# Side-chain changes in a minibinder against a Clostridium PRC-barrel protein

The surface that the binder covered on this Clostridium PRC-barrel domain-containing protein was made of strands bearing hydrophobic side chains, bordered by loops rich in charged and polar ones. The binder was a helical protein of 63 residues. All structures and outcomes described here were computed, and none was measured at the bench.

Target sequence, possibly a single domain of the protein: MNTFIKFGNTKHIKLVEMDDFMYRSKDFLLMEVLNIQGKRMGFINDILINFNRGYIEGFGVCCSNLLNKNMSILKEDIISFNDNMIVKKSVKEEKLRFFKLKGMEVIDRYGDNMGIVEDIIFDDNSFEIYGLILSRGLINNFINGKKVLLIRQLLLGDRDILYYGDESKIKFKTMPHHITGINK

Starting binder: MIKRYKKLISFYEEMIAKLEAKGDDMSKDDKRQLKLAKKGLKEARKSLKKLEEEDAAASGSSN

Predicted complex (target, then binder):
């Protein structure tokens, strides 16, 4: 990827580059997990997050063995990933799971519903969380795209999420023009 | 709408209660969130009161 922004309009390039260098939960779900000996450990079934600090802690793994059905892969234990994820070990540590947030209503500081959490978007290198992708309804999603709310402008409650930023910080992602992984 | 502000106030009240229950265990991020939640609660209560006054005035003038 050539990133010579010196030659063009940076606003357009900036949006494309963010999409190209970001992961979503769907990029990892159902990915097979192997240990360093190549033995199958299970598959990724969730994303583990630190909401307050805004980063991915690791992944939830659905293991096939009866005693350790739900395990965690911490980021520091990931060796590599492509079609499969190769890890040093898994642990029983419990972390906040993204699927607990999926489907939560998001309200703004005026009490208006902004949509429902659909996905999470994070940096492909640092695993820092950029924000949450919202769904608001069929027509609005189609016409305006999906809202992307910056993680640092969000407060996590027990049942809802609050966006306390202003409208100028809301980003939009157009679904028809930039959808990856939809082949499932 | 009045119902939406009541929901917002409840959100802030629950968050403040959980954060204050941590006491001395509050992290820097917890303290920042508490400050934001208290400010938001004050603003939401002010907005709700104003909206209720406007609604009462509209009902009276429609007689």
């Amino acid at each position: 990827m050539n990133t010579f922004i010196k030659f063009g309009n940076t606003k357009h390039i900036k949006l494309v580059e963010m999409d190209d260098f970001m992961y979503r939960s769907k990029d990892f779900l159902l990915m097979e997990v192997l240990n360093i000996q190549g033995k199958r450990m299970g598959f990724i079934n969730d994303i583990l997050i630190n909401f307050n600090r805004g980063y991915i802690e690791g992944f939830g793994v659905c293991c096939s063995n009866l005693l350790n059905k739900n395990m965690s892969i911490l980021k520091e234990d990931i060796i590599s990933f492509n079609d499969n994820m190769i890890v040093k070990k898994s642990v029983k540590e419990e972390k906040l799971r993204f699927f607990k947030l999926k489907g939560m209503e998001v309200i703004d500081r005026y009490g208006d519903n902004m949509g429902i959490v659909e996905d999470i978007i994070f940096d492909d290198n640092s695993f820092e969380i950029y924000g949450l992708i919202l769904s608001r309804g069929l027509i609005n999603n189609f016409i305006n795209g999906k809202k992307v709310l910056l993680i640092r402008q969000l407060l996590l409650g027990d049942r809802d999420i609050l966006y306390y930023g202003d409208e100028s910080k809301i980003k939009f992602k157009t679904m028809p023009h930039h959808i990856t992984g939809i082949n499932k | 709408m009045i119902k939406r502000y009541k929901k917002l106030i409840s959100f802030y009240e629950e968050m403040i209660a959980k954060l204050e229950a941590k006491g001395d265990d509050m992290s820097k991020d917890d303290k920042r969130q508490l400050k934001l939640a208290k400010k938001g609660l004050k603003e939401a209560r002010k907005s709700l009161k104003k909206l209720e006054e406007e609604d009462a005035a509209a009902s009276g003038s429609s007689n």

The binder's first helix lay across Leu155 and Leu162 of the target and reached the loops around Tyr110 and Asp158. Its second helix met the target's Asn52, Leu155 and Tyr164. Each variant was made from the best design so far, called the working design, and compared with it.

## Glutamine in place of Tyr12 and Met15

With glutamine at both of these first-helix positions, the variant scored below the working design. The binder's Tyr12 had rested against the target's Leu162, and Met15 against Leu155. The variant could not be placed reliably on the target. Polar amides are poor partners for leucines, a plausible cause, although the effects of the two changes could not be separated.

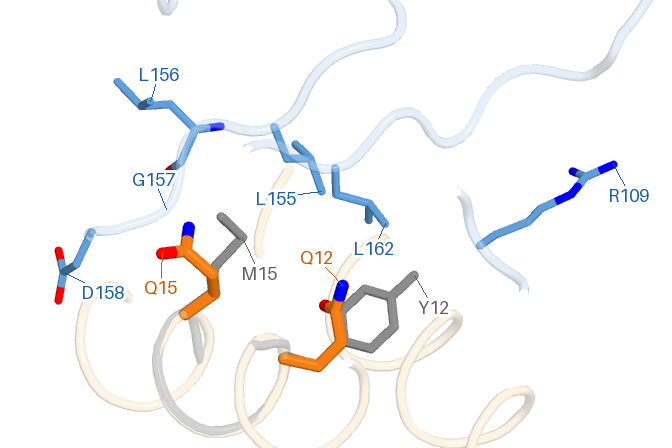
Glutamine in place of Tyr12 and Met15 near the target's Leu155 and Leu162, overlaid on the earlier pose, with old side chains gray, new ones orange and target residues blue. Dashes in these pictures mark polar contacts in a single prediction; the text counts only contacts that most of the models share.

## Glycine in place of Tyr12

Glycine alone at position 12 scored far below the working design. The ring that had covered the target's Leu162 was gone, and the predicted binding geometry became uncertain. Glycine offers no side chain for packing and tends to destabilize helices, so both effects may have contributed.

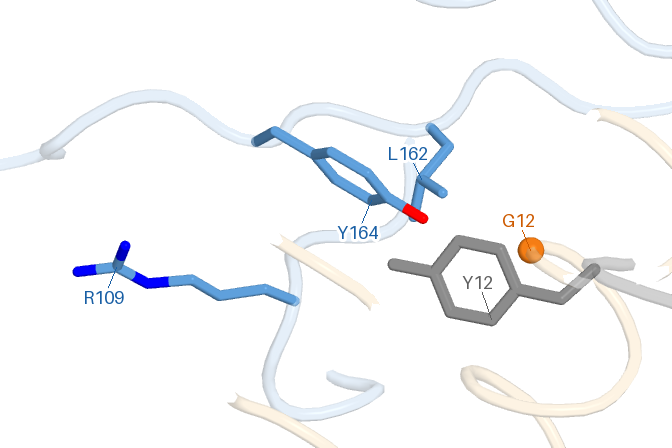
Glycine in place of Tyr12, with the target's Arg109, Leu162 and Tyr164.

## Isoleucine in place of Lys18

Putting isoleucine at position 18, late in the first helix, lowered the score. Lysine had lain against the target's Asp158 and formed a salt bridge with it. The variant had no dependable placement, but isoleucine cannot pair with a carboxylate, which suggested that the charge mattered.

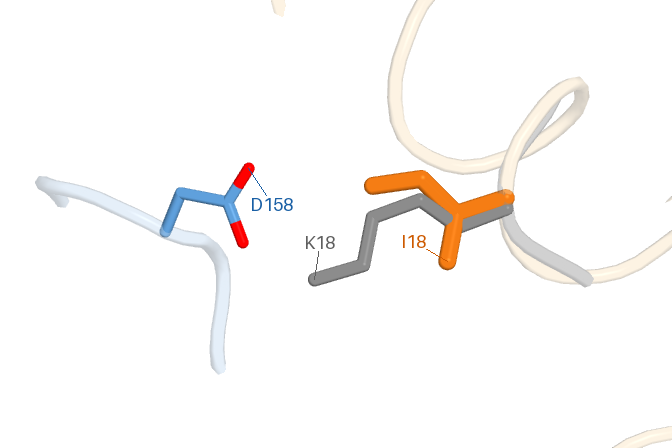
Isoleucine in place of Lys18 beside the target's Asp158, overlaid on the earlier pose.

## Arginine in place of Lys7, leucine in place of Phe11, phenylalanine in place of Tyr12

These three first-helix changes together scored below the working design. The binder's Lys7 had paired with the target's Glu105, and Tyr12 had touched Leu162. Phe11 had nestled among the target's Leu155, Gly157, Asp160, Ile161 and Leu162. The new arrangement was unresolved. Leucine may have filled the site of Phe11 less well, but no single change could be blamed.

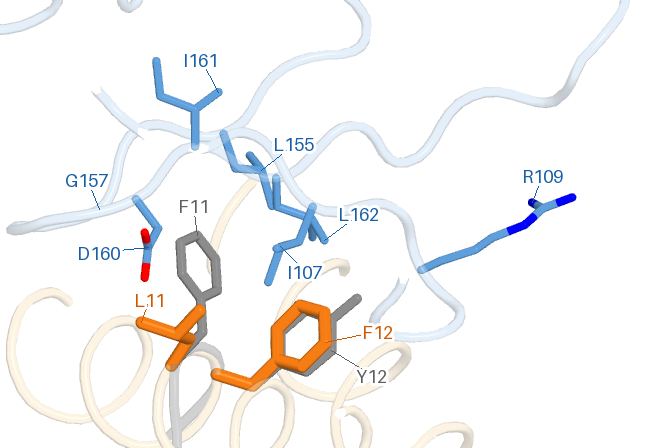
Leucine in place of Phe11 and phenylalanine in place of Tyr12, overlaid on the earlier pose near the target's Leu155, Ile161 and Leu162.

## Tyrosine in place of Arg4, lysine in place of Tyr5, phenylalanine in place of Leu8

This set of changes near the start of the first helix scored far below the working design. Arg4 had touched the target's Gly111 and formed a salt bridge with Asp112. Tyr5 had leaned on the target's Tyr110, and Leu8 on the loop from Arg109 to Gly111. No trustworthy complex emerged. The loss of a charge pair, the loss of an aromatic contact and crowding at position 8 were all possible causes.

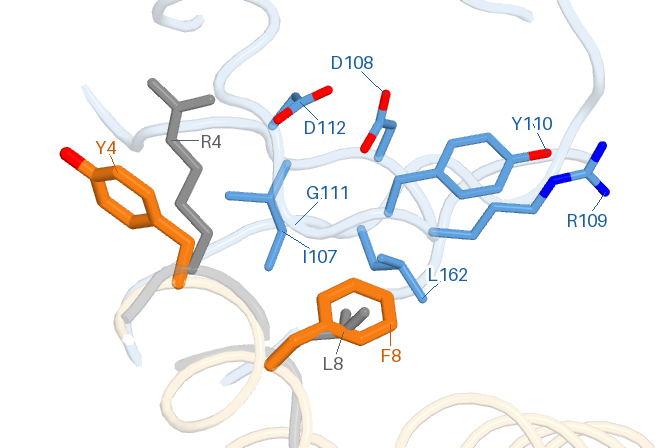
Phenylalanine in place of Leu8 and tyrosine in place of Arg4, overlaid on the earlier pose beside target residues Ile107 to Asp112.

## Methionine in place of Lys18, phenylalanine in place of Asp29

The variant carrying this pair, one change in each helix, fell far below the working design. Methionine could not keep the salt bridge from Lys18 to the target's Asp158. Phenylalanine put a large nonpolar ring where Asp29 had only brushed the target's polar Asn52 and Arg53. Either mismatch might have explained why the binder's position became uncertain.

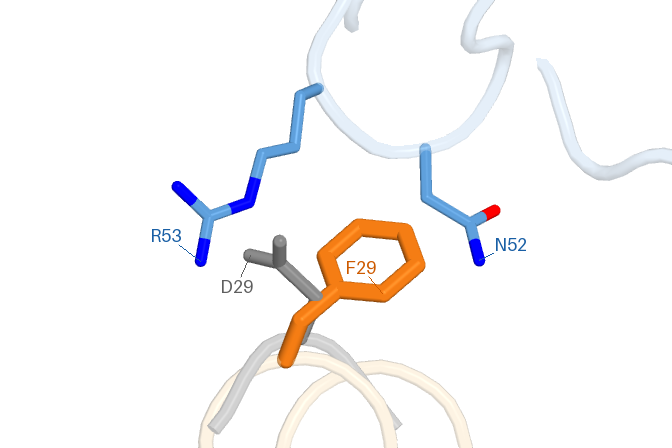
Phenylalanine in place of Asp29 near the target's Asn52 and Arg53, overlaid on the earlier pose.

## Tyrosine in place of Leu8

On its own, tyrosine at position 8 scored far below the working design. Leucine had fitted against the target's Arg109, Tyr110 and Gly111, whereas the variant could not be positioned with confidence. Because glycine has no side chain, the binder faced target backbone here, and there was probably too little room for a rigid ring.

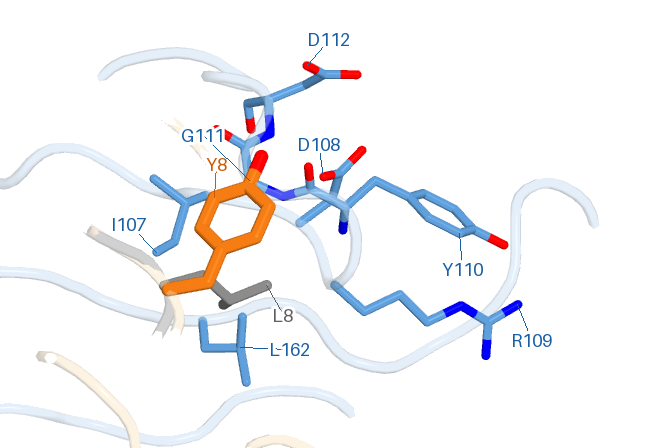
Tyrosine in place of Leu8 beside the target's Arg109, Tyr110 and Gly111, overlaid on the earlier pose.

## Arginine in place of Lys18, glutamate in place of Asp30

This pair scored above the working design, and both changes were carried forward. Arg18 kept the salt bridge to the target's Asp158 and added a hydrogen bond to the backbone of Leu156. Arginine's guanidinium group can donate hydrogen bonds in several directions, which suits a carboxylate next to exposed backbone.

In the second helix, Glu30 only grazed the target's Asn52, as aspartate had. Elsewhere, the binder's Arg4 settled against the target's Asp112. The contacts pointed toward Arg18 as the useful change, but it was not tested alone.

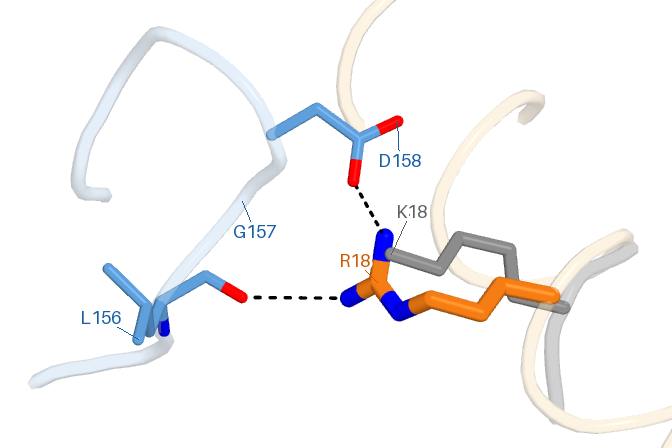
Arginine in place of Lys18, with the target's Leu156, Gly157 and Asp158.

## Phenylalanine in place of Met15

Phenylalanine at position 15 raised the score and joined the working design. Methionine had touched the target's Leu155, while the ring reached both Leu155 and Leu156. The broader side chain probably buried more hydrophobic surface, a reading consistent with the lower score of the earlier variant that had glutamine here.

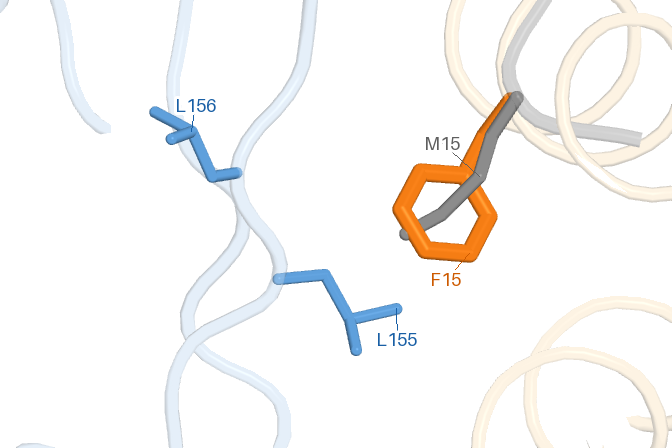
Phenylalanine in place of Met15, with the target's Leu155 and Leu156.

## Tyrosine in place of Leu8, with Arg18, Glu30 and Phe15 present

In the updated binder, tyrosine at position 8 again scored far below the working design. Leucine's fit against the target's Arg109 to Gly111 gave way to an uncertain placement, as before. The gains elsewhere had apparently not relieved the likely crowding at this loop.

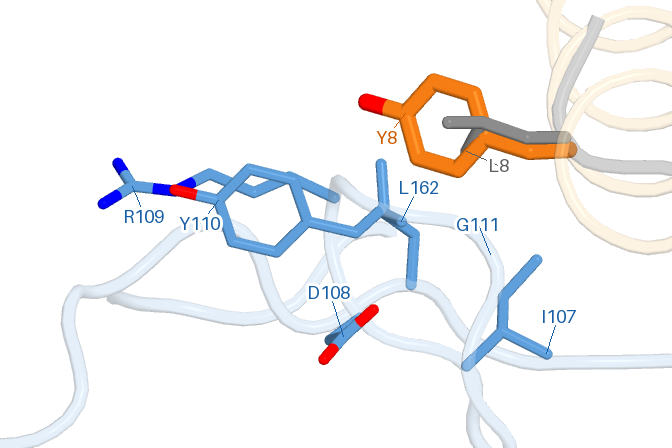
Tyrosine in place of Leu8, overlaid on the earlier pose near the target's Arg109, Tyr110, Gly111 and Leu162.

## Isoleucine in place of Glu14

Isoleucine at this first-helix position scored about level with the working design and was not kept. Glu14, which had begun near the like charge of the target's Asp158, by now formed a salt bridge with Arg159. Isoleucine lost that bridge and made only glancing contact with Asp158, while the binder's Arg18 gained contact with Gly157. The bridge may have contributed little, or its loss may have been offset.

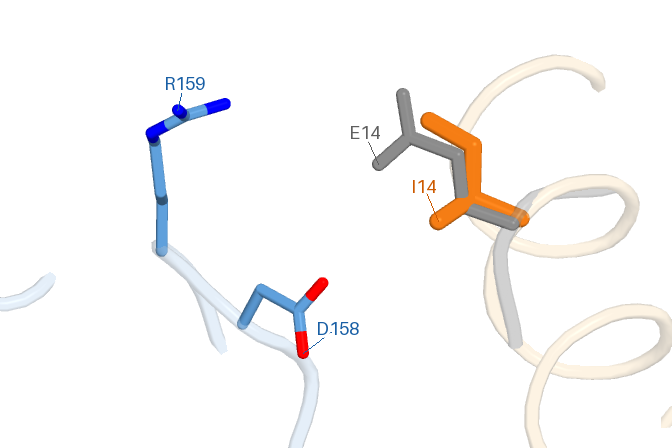
Isoleucine in place of Glu14, with the target's Asp158 and Arg159.

## Isoleucine in place of Leu36

With isoleucine at position 36 in the second helix, the variant scored above the working design and replaced it. Both side chains lay against the target's Tyr164, so the contacts did not explain the gain. The different branching may have fitted the ring better.

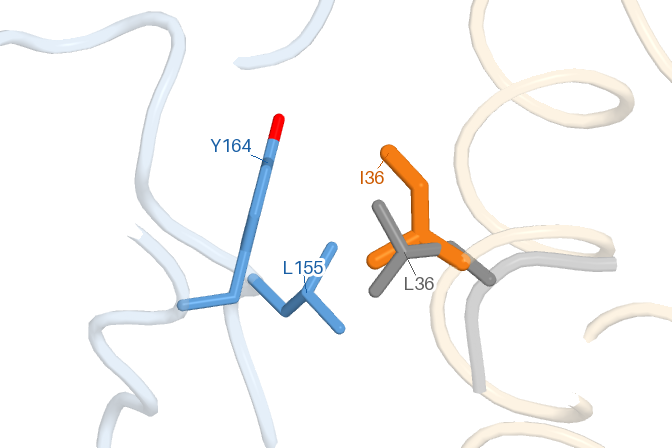
Isoleucine in place of Leu36, with the target's Leu155 and Tyr164.

## Proline in place of Gln33, threonine in place of Ile36, methionine in place of Ala37

Together, these second-helix changes scored far below the working design. Gln33 had hydrogen-bonded to the target's Asn52 and touched Leu155, Ile36 had covered Tyr164, and Ala37 had just reached Leu155. The variant's placement was unreliable. Proline could have removed the hydrogen bond and distorted the helix, but a more polar residue at 36 and a larger one at 37 were also suspects.

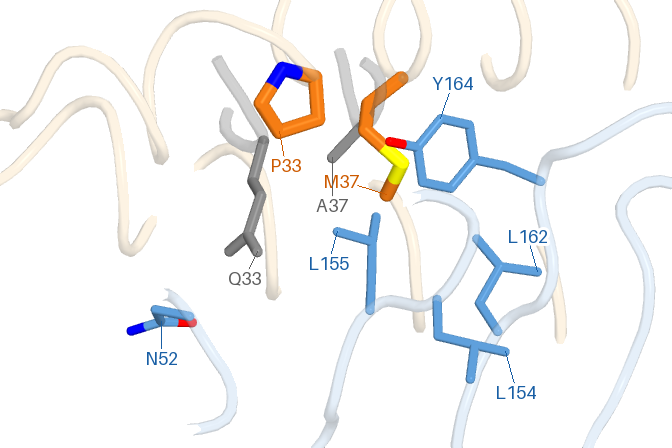
Proline in place of Gln33 and methionine in place of Ala37, with the target's Asn52, Leu155 and Tyr164.

## Isoleucine in place of Phe11

The single change to isoleucine at position 11 dropped the score far below that of the working design. Isoleucine still touched the target's Asp160 and Leu162, but lost the ring's contacts with Leu155, Gly157 and Ile161. Being hydrophobic was evidently not enough: the site seemed to need the reach of a ring, as the earlier leucine-containing variant had also suggested.

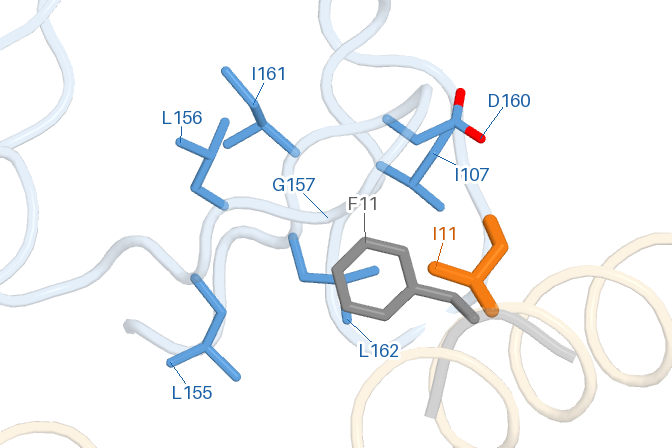
Isoleucine in place of Phe11, with the target's Leu155, Gly157, Asp160, Ile161 and Leu162.

## Glycine in place of Arg4, valine in place of Leu8, alanine in place of Ser10

These three first-helix changes scored above the working design and were all retained. Gly4 gave up the salt bridge to the target's Asp112 and only skimmed Tyr110 and Gly111. Val8 kept contact with Arg109 and Tyr110, and touched Leu162 instead of Gly111. Neither serine nor alanine at position 10 made lasting contact, although alanine generally favors a helix.

Elsewhere, the binder's Lys7 gained contact with the target's Ile107 and Tyr12 with Leu155, while Arg32 lost a hydrogen bond to Tyr164. Smaller side chains may have let the helix seat better, which would agree with the results for rings at position 8. The credit nevertheless belonged to the combination.

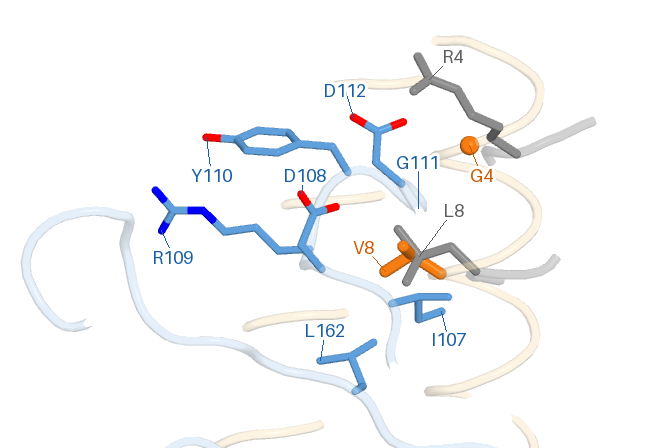
Valine in place of Leu8 and glycine in place of Arg4, with target residues Ile107 to Asp112 and Leu162.

## The resulting design

The best design overall carried Gly4, Val8, Ala10, Phe15, Arg18, Glu30 and Ile36. It scored far above the starting binder, and its interface was predicted with confidence.

Final binder: MIKGYKKVIAFYEEFIARLEAKGDDMSKDEKRQLKIAKKGLKEARKSLKKLEEEDAAASGSSN

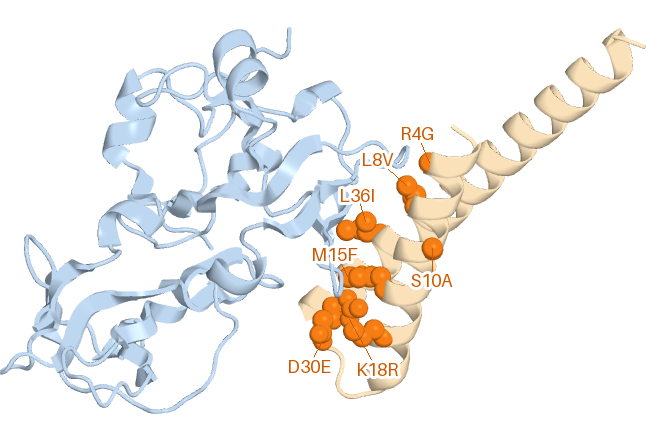
The whole final complex, with the target pale blue, the binder pale orange and side chains that differ from the start as orange spheres.

## What this target wants from a binder

The predictions favored an aromatic core over the target's Leu155, Leu156, Ile161 and Leu162, supplied by the binder's Phe11, Tyr12 and Phe15. Beside the target's Arg109 to Gly111 loop, they favored a compact aliphatic residue at binder position 8. Position 18 was best served by a positive charge facing the target's Asp158, with arginine also reaching the Leu156 backbone. At position 36, isoleucine was preferred to leucine against the target's Tyr164.

Other modelled contacts persisted but were never tested singly: binder Tyr5 with target Tyr110, Lys7 with Glu105, and Gln33 with Asn52 and Leu155. The binder's charges at positions 4 and 14 appeared dispensable.

The predictions argued against a ring at position 8, smaller side chains at 11 or 12, and a nonpolar residue at 18. On the weaker evidence of combined changes, they also disfavored glutamine over the target's leucines and proline within the second helix.